# A nanobody against predicted aconitase subunit 2 of Salinicoccus qingdaonensis

Target, predicted aconitase subunit 2: MVMNMNRMTCEKSFKGKTIVEGRAEGKAITSNMPLSFWGGFDPSEGKVIDRYHDLYDVDVKGKIMVLPEGRGSCTGSVVLLEAILSENGPNGIILKAADEIITLGGIVADEIFTEGIPVVVLDDEDFSHLINAEYINISDNDVTVHFMEGDQDD

Starting nanobody: QVQLQESGGGLVQAGGSLRLSCAASGTTVSDGIMGWYRQAPGKEREFVATILFTGYTKYADSVKGRFTISRDNAKNTVYLQMNSLKPEDTAVYYCAVLVLSFDGSASATLYWGQGTQVTVSS

In silico complex, binder last:
């Protein structure tokens, strides 16, 4: 029980398209850059290792990753799956577009190993509201975002 | 043409040990995700152990500390060392391999062996 101080936080909720059902919450790690899990992520440490990615050296364990999509080699599905199964992966993933790499890794973790994490796709407009998120709750297709009130003009 | 051949099952007294083997052909054990599952009579097939492509191993809680999964890449074979066996370990044990394919579209296929019976008498 640690959350926010009882003021200065805002909450918004969105409906997305569920790729993998489930519930998760955590601190948000957010990027507008696609990530290649093959070569860009280390599943044994749970870290982004692509030096040119804006999440370089970020530990994803226990957090909600917000990325527009995966990219790169389809071997990235195996890397993501390994991270999830070894408990070095994120608690959940939010995407702007479903890609085959993250989708397959997530679905296999859930359907074959019963160790899945929620994966949800938001449209471009809704996704844009997550860039400044500090904390995210996923409940199947419901995404609730918490952020510090940064402007009063909303 | 993926084929898995289990061996090493049998009858053993409680407290004893067995080593199961799974020889694979049509796939390479280091490129896939290999696992062992088991099914007792009247129950659903359950996860026992897996070895991931980096060598990370994961076990069901009921077998942790007693069972060890390993692989021998030169022999294209996966093993399950079962120690301190209990009557509740009695089941048919299946080797499985998960093969991810990206031909045209991404897919995952789980291939099963025919199973080997393990019976633990009290």
């Amino acid at each position: 029980m640690v959350m926010n101080m009882n003021r200065m936080t805002c909450e918004k909720s969105f409906k997305g398209k569920t790729i993998v059902e489930g519930r998760a919450e955590g601190k948000a790690i957010t990027s507008n850059m696609p990530l290649s899990f093959w070569g860009g992520f280390d599943p044994s440490e749970g870290k982004v290792i692509d030096r040119y990615h804006d999440l370089y050296d970020v530990d994803v364990k226990g957090k909600i990753m917000v990325l527009p999509e995966g990219r790169g080699s389809c071997t990235g599905s195996v890397v993501l799956l390994e991270a999830i199964l070894s408990e070095n992966g994120p608690n959940g993933i939010i995407l702007k577009a479903a890609d085959e790499i993250i989708t397959l890794g997530g679905i296999v973790a859930d359907e074959i190993f019963t160790e899945g994490i929620p994966v949800v796709v938001l449209d471009d407009e809704d996704f844009s509201h997550l860039i400044n998120a500090e904390y995210i709750n996923i409940s199947d297709n419901d995404v609730t975002v918490h952020f510090m009130e940064g402007d009063q003009d909303d | 043409q993926v084929q898995l051949q289990e061996s090493g099952g049998g009858l053993v007294q409680a407290g004893g040990s067995l080593r199961l083997s799974c020889a694979a052909s049509g796939t390479t054990v280091s490129d896939g995700i290999m696992g062992w599952y088991r099914q007792a009579p009247g129950k659903e097939r359950e996860f026992v152990a897996t070895i991931l492509f980096t060598g990370y191993t994961k076990y069901a809680d009921s077998v942790k500390g007693r069972f060890t999964i390993s692989r021998d890449n030169a022999k294209n074979t996966v093993y399950l060392q079962m120690n301190s066996l209990k009557p509740e370990d009695t089941a048919v044990y299946y080797c499985a391999v998960l093969v991810l394919s990206f031909d045209g579209s991404a897919s995952a296929t789980l291939y099963w062996g025919q199973g080997t019976q393990v019976t633990v008498s009290s």

The site was largely helical, with exposed hydrophobic side chains beside acidic ones. The binder's CDR1 touched target L81, CDR2 covered target V78, E82, L85 and S86 and formed a salt bridge with target E115, and CDR3 lay against target C74, L104 and F113.

All structures and binding outcomes here were computed, not measured. Numbering is sequential along each chain, not an antibody scheme, and residues are the binder's unless marked as the target's. Each step modified the best design so far, called the reference, and was compared with it.

## Step 1: Y56->F and F102->I

Y56->F with F102->I was flagged for a predicted affinity gain. In CDR2, Y56 had touched only target S86, while F56 also reached target E82 and L85, perhaps settling better without the hydroxyl. In CDR3, I102 kept target C74 and exchanged target L104 for S73. Neither substitution could be credited alone, and both entered the reference.

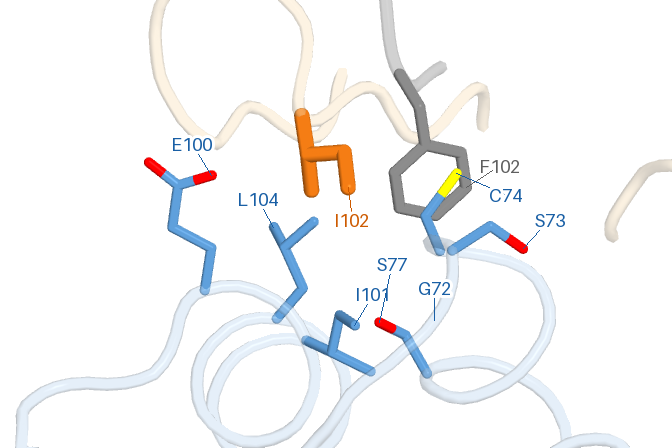
F102->I near target S73, C74 and L104, with the old side chain gray, the new one orange and target residues blue. Each close-up shows one of several predicted models, with close polar atoms joined by dashes; only those that persist from model to model count as bonds in the text.

## Step 2: L52->N and K58->Y

L52->N with K58->Y was a large loss for predicted binding. L52 had rested on target V78 and E82, and K58 had supplied the salt bridge to target E115. The variant could not be placed reliably, so its contacts were unknown. Removing a hydrophobic contact and a charge pair together probably cost too much.

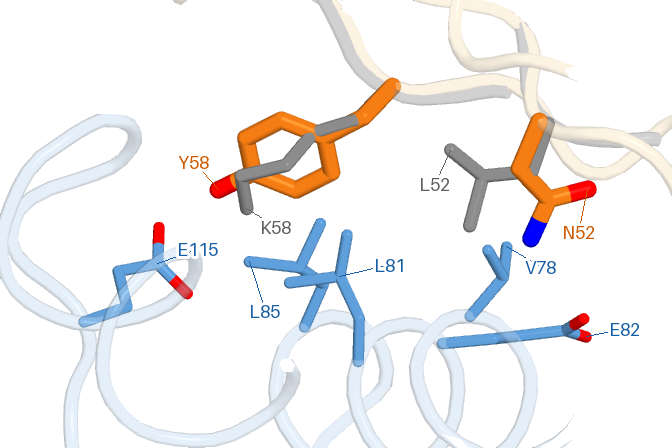
K58->Y and L52->N, overlaid on the earlier design's pose, with target V78, E82 and E115.

## Step 3: L100->I and S101->R

Basically, L100->I with S101->R pushed modelled binding sharply downward. I100 kept target C74 and added target V78. S101 had grazed target C74 and L104, whereas R101 found no stable partner. Nearby, F53, F56 and I102 each lost some contact, suggesting that the new branching or the bulky charge disturbed the fit.

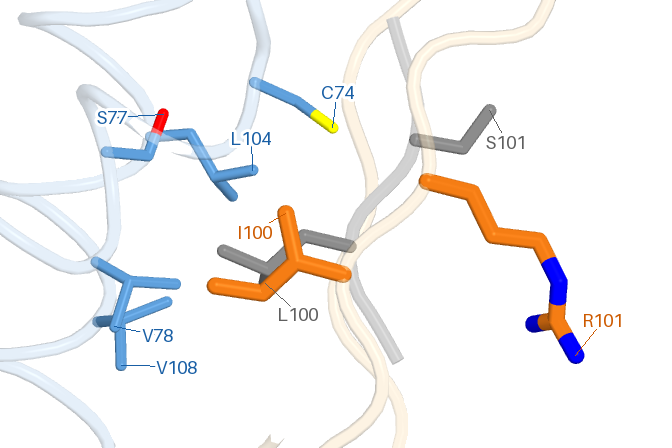
L100->I and S101->R with target C74, V78 and L104.

## Step 4: I33->W and T50->M

Introduced into the binder, I33->W and T50->M left predicted affinity roughly conserved. Position 33 moved from target V78 to target F113, while position 50 left that ring and only brushed target L85. The larger side chains seemed merely to redistribute the packing, and neither was kept.

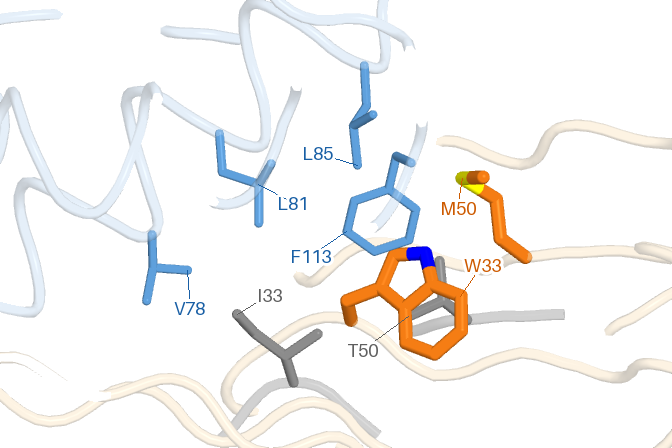
I33->W and T50->M with target V78, L85 and F113.

## Step 5: K58->N and A106->F

Binding after K58->N and A106->F was predicted to be much weaker. Short, neutral N58 lost the salt bridge to target E115 and barely reached target L85. F106 met target E100 and L104, as alanine had. The missing charge was a plausible cause, though crowding at 106 could have contributed.

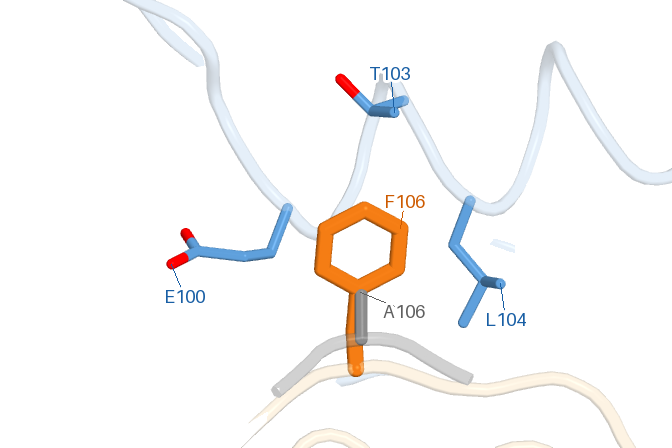
A106->F with target E100, T103 and L104.

## Step 6: F56->N and L98->V

F56->N with L98->V was flagged for a predicted affinity loss. N56 replaced the ring's packing against target E82, L85 and S86 with hydrogen bonds to target S44 and E82. V98 shifted from target V108 to target I112 and F113. Surface hydrogen bonds compete with water and may not have repaid the lost packing.

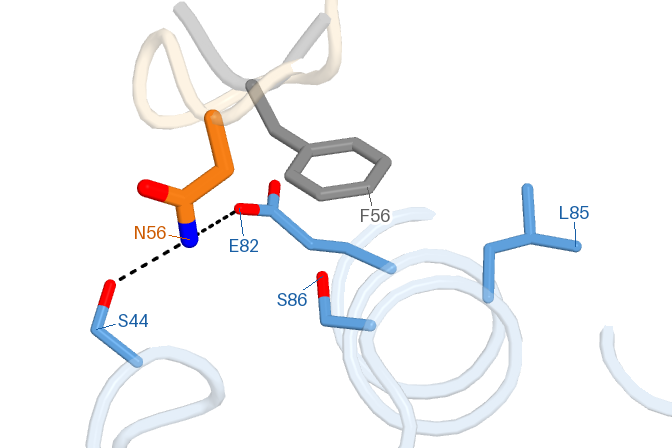
F56->N with target S44, E82, L85 and S86.

## Step 7: S101->A and S107->V

S101->A with S107->V was a loss for computed binding. Before and after, both positions only skimmed target L104, and 101 also target C74, so their own contacts did not explain the result. Elsewhere, backbone hydrogen bonds to target E82 appeared, while F53, L100 and I102 lost packing along target S73 to T75.

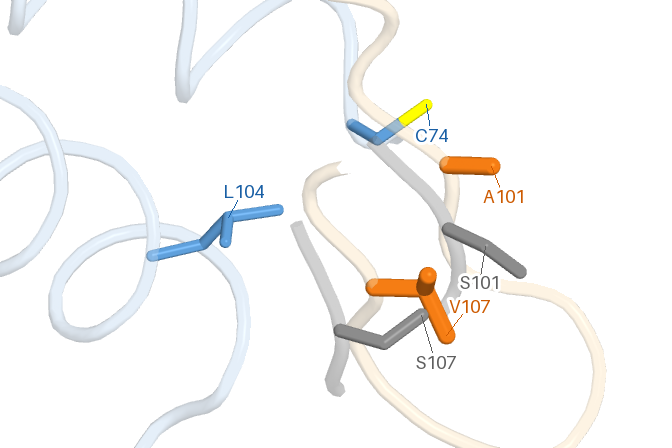
S101->A and S107->V with target C74 and L104.

## Step 8: L52->T and F53->L

L52->T with F53->L pushed predicted binding steeply downward. T52 gained a hydrogen bond to target E82 but lost target V78. F53 had spanned target W38, T75, V78 and V79; L53 retained only target V78 and added a backbone hydrogen bond to target E82. The polar gains apparently could not replace the hydrophobic coverage.

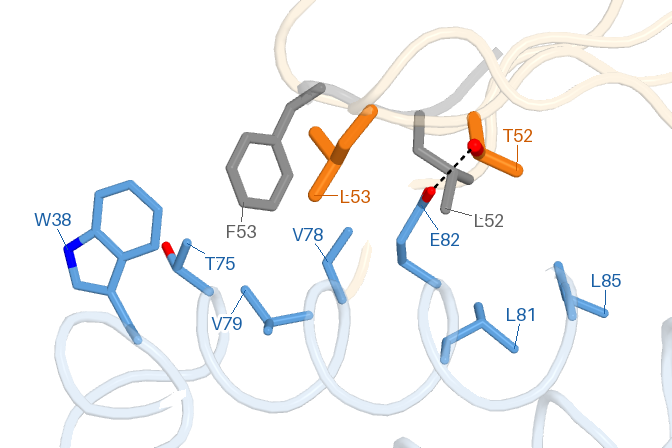
F53->L and L52->T with target W38, T75, V78 and E82.

## Step 9: F53->L and F56->W

Introduced together, F53->L and F56->W gave a modelled affinity that was about unchanged, and the reference stayed. L53 kept only target W38 from the ring's packing and hydrogen-bonded through its backbone to target E82. W56 preserved the contacts with target E82, L85 and S86. Leucine was tolerated here, which cast suspicion on L52->T in step 8, unless W56 was compensating.

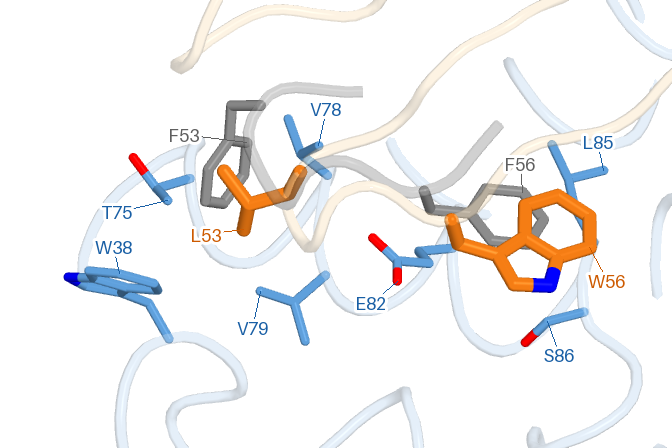
F53->L and F56->W with target W38, E82, L85 and S86.

## Step 10: T50->L and F53->S

Predicted binding after T50->L and F53->S was weaker. L50 kept target F113 and added target L85, but S53 abandoned the patch around target W38 and scarcely reached target V78. Serine was probably too small and polar to cover that surface.

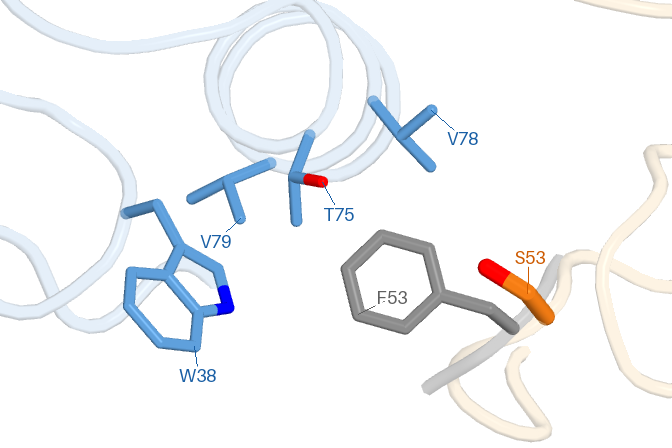
F53->S with target W38, T75, V78 and V79.

## Step 11: L98->V and S107->G

The flag on L98->V with S107->G was a computed affinity loss. V98 traded target V108 for I112, while position 107 remained at the edge of target L104. This echoed step 6 and suggested that leucine's reach mattered, although glycine's flexibility could also have been costly.

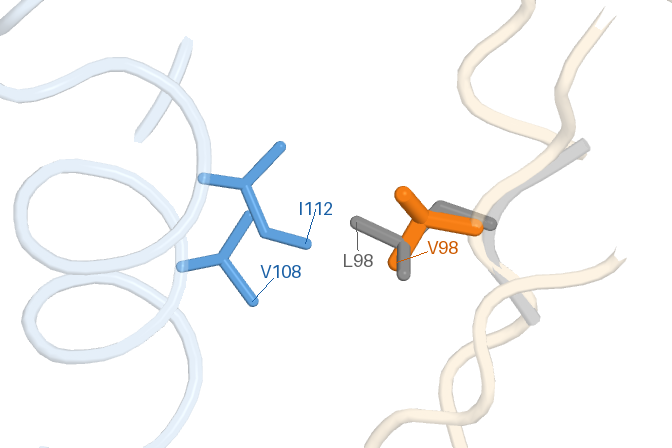
L98->V with target V108 and I112.

## Step 12: S105->G and T109->Y

S105->G with T109->Y was a gain for predicted binding, and both joined the reference. G105 just brushed target E100, as serine had, and neither residue at 109 held a steady target contact. These contacts did not explain the gain; an effect on CDR3 conformation was one possibility.

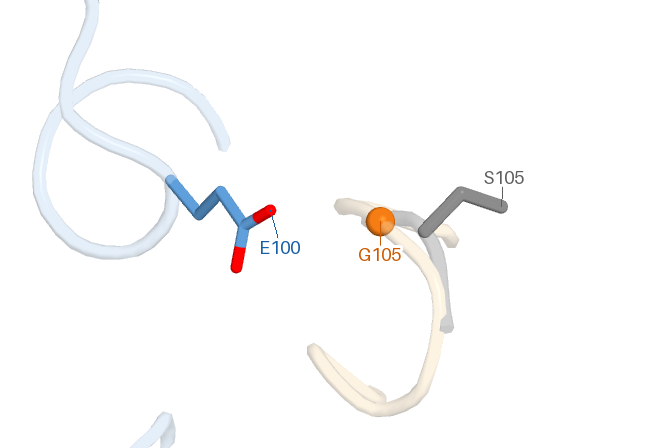
S105->G with target E100.

## Step 13: F56->H and A106->Y

Basically, F56->H with A106->Y drove expected binding far downward. H56 kept target S86 but lost target E82 and L85. Y106 stayed on target E100 and exchanged target L104 for C74. The more polar ring at 56 may have packed poorly, and tyrosine may not have fitted where alanine had.

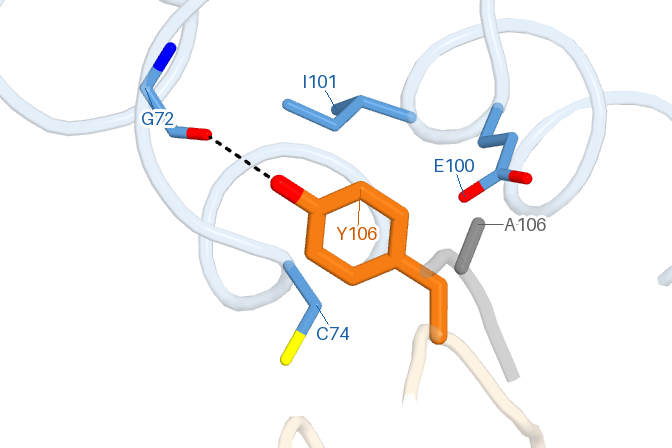
A106->Y, with the old binder overlaid on the new pose, near target C74 and E100.

## Step 14: I33->V and F53->I

Introduced into the binder, I33->V and F53->I compromised predicted affinity. V33 kept target V78 and added target L81 and F113. I53 held target V78 and gained a backbone hydrogen bond to target E82, but lost target W38 and T75, probably because it lacked the ring's reach.

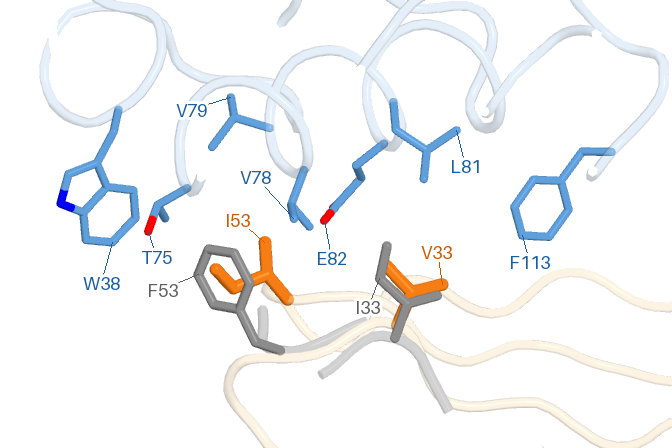
F53->I and I33->V with target W38, V78, L81 and F113.

## Step 15: F53->I and A106->P

Binding after F53->I and A106->P was computed to be weaker. I53 again lost target W38 and T75, lying against target V78 and V79. P106 retained target E100 and L104, but L98 left target V108. Either the missing ring or proline's backbone constraint could have been responsible.

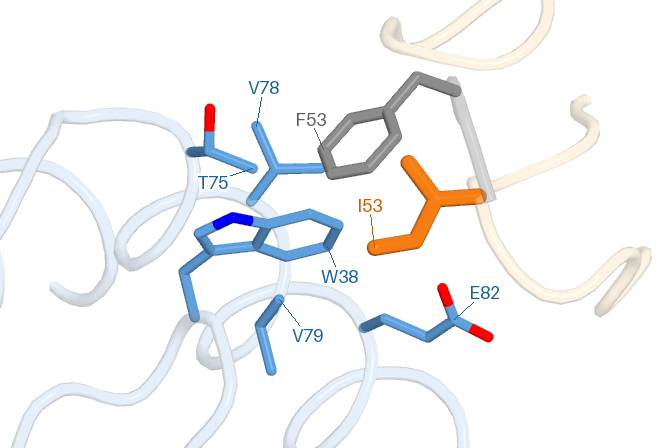
F53->I with target W38, T75, V78 and V79.

## Step 16: T28->I and A108->L

T28->I with A108->L was flagged for a predicted affinity gain, and both were carried forward. Position 28 had no stable target contact either way. L108 added a glancing touch on target I107 to those on target L104 and V108. The benefit may have been indirect: D31 gained a hydrogen bond to target T75, and L100 reached target V108.

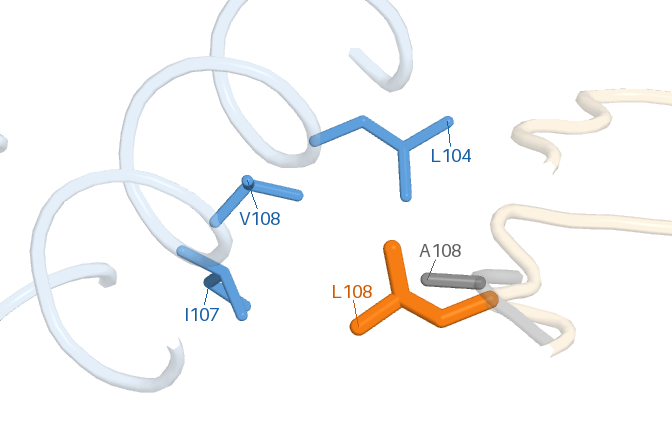
A108->L with target L104, I107 and V108.

## Step 17: F53->Y and A106->S

F53->Y with A106->S was a large loss for predicted binding. Y53 retained target W38, T75 and V78, while S106 barely reached target E100 and L104, where alanine had packed. Each substitution added a hydroxyl that might have been costly to bury, but the contacts alone did not explain so large a drop.

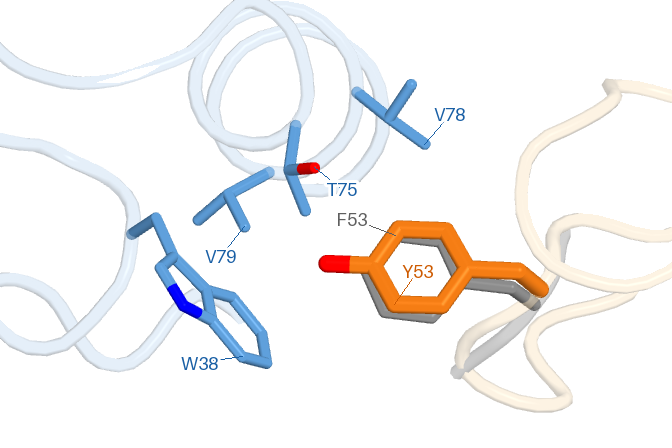
F53->Y with target W38, T75, V78 and V79.

## The final design

The best design was the reference from step 16: QVQLQESGGGLVQAGGSLRLSCAASGTIVSDGIMGWYRQAPGKEREFVATILFTGFTKYADSVKGRFTISRDNAKNTVYLQMNSLKPEDTAVYYCAVLVLSIDGGASLYLYWGQGTQVTVSS

It carried T28->I, Y56->F, F102->I, S105->G, A108->L and T109->Y. Its predicted binding was far better than the starting design's, and its interface was modelled with confidence.

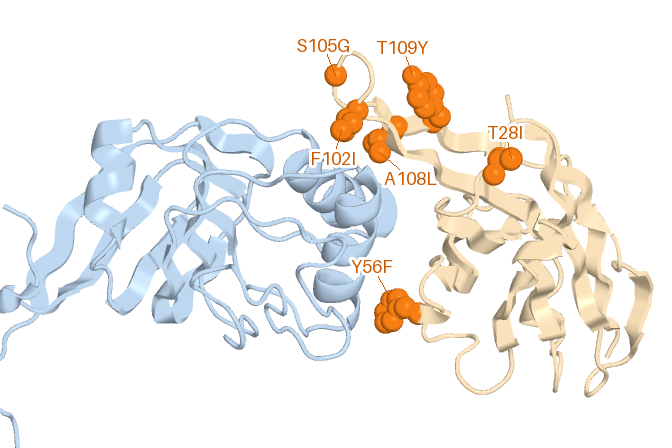
The final complex, with the target pale blue, the binder pale orange and side chains that differ from the start as orange spheres.

## What this target wants from a binder

Because substitutions came in pairs, the preferences at single positions remained inferences. In CDR2, the predictions favored broad hydrophobic coverage: L52 on target V78 and E82, F53 across target W38, T75 and V78, and a largely nonpolar ring at 56, phenylalanine or possibly tryptophan, against target E82, L85 and S86. They also favored a positive charge at 58 facing target E115. Hydrogen bonds from D31 to target T75 and T54 to target E82 accompanied this packing, while I33 met target V78 and L81, and T50 and framework F47 covered target F113.

In CDR3, the predictions favored leucines at 98 and 100 over the surface formed by target C74, L104 and V108, and a small, nonpolar alanine at 106 against target E100 and L104. Some gains came from peripheral positions with little direct contact.

The changes to avoid, by these predictions, were polar residues at 52, 53 or 56, isoleucine at 53, loss of the charge at 58, shortening L98, and bulky, polar or rigid replacements for A106. Extra hydrogen bonds to target E82 generally did not make up for lost packing.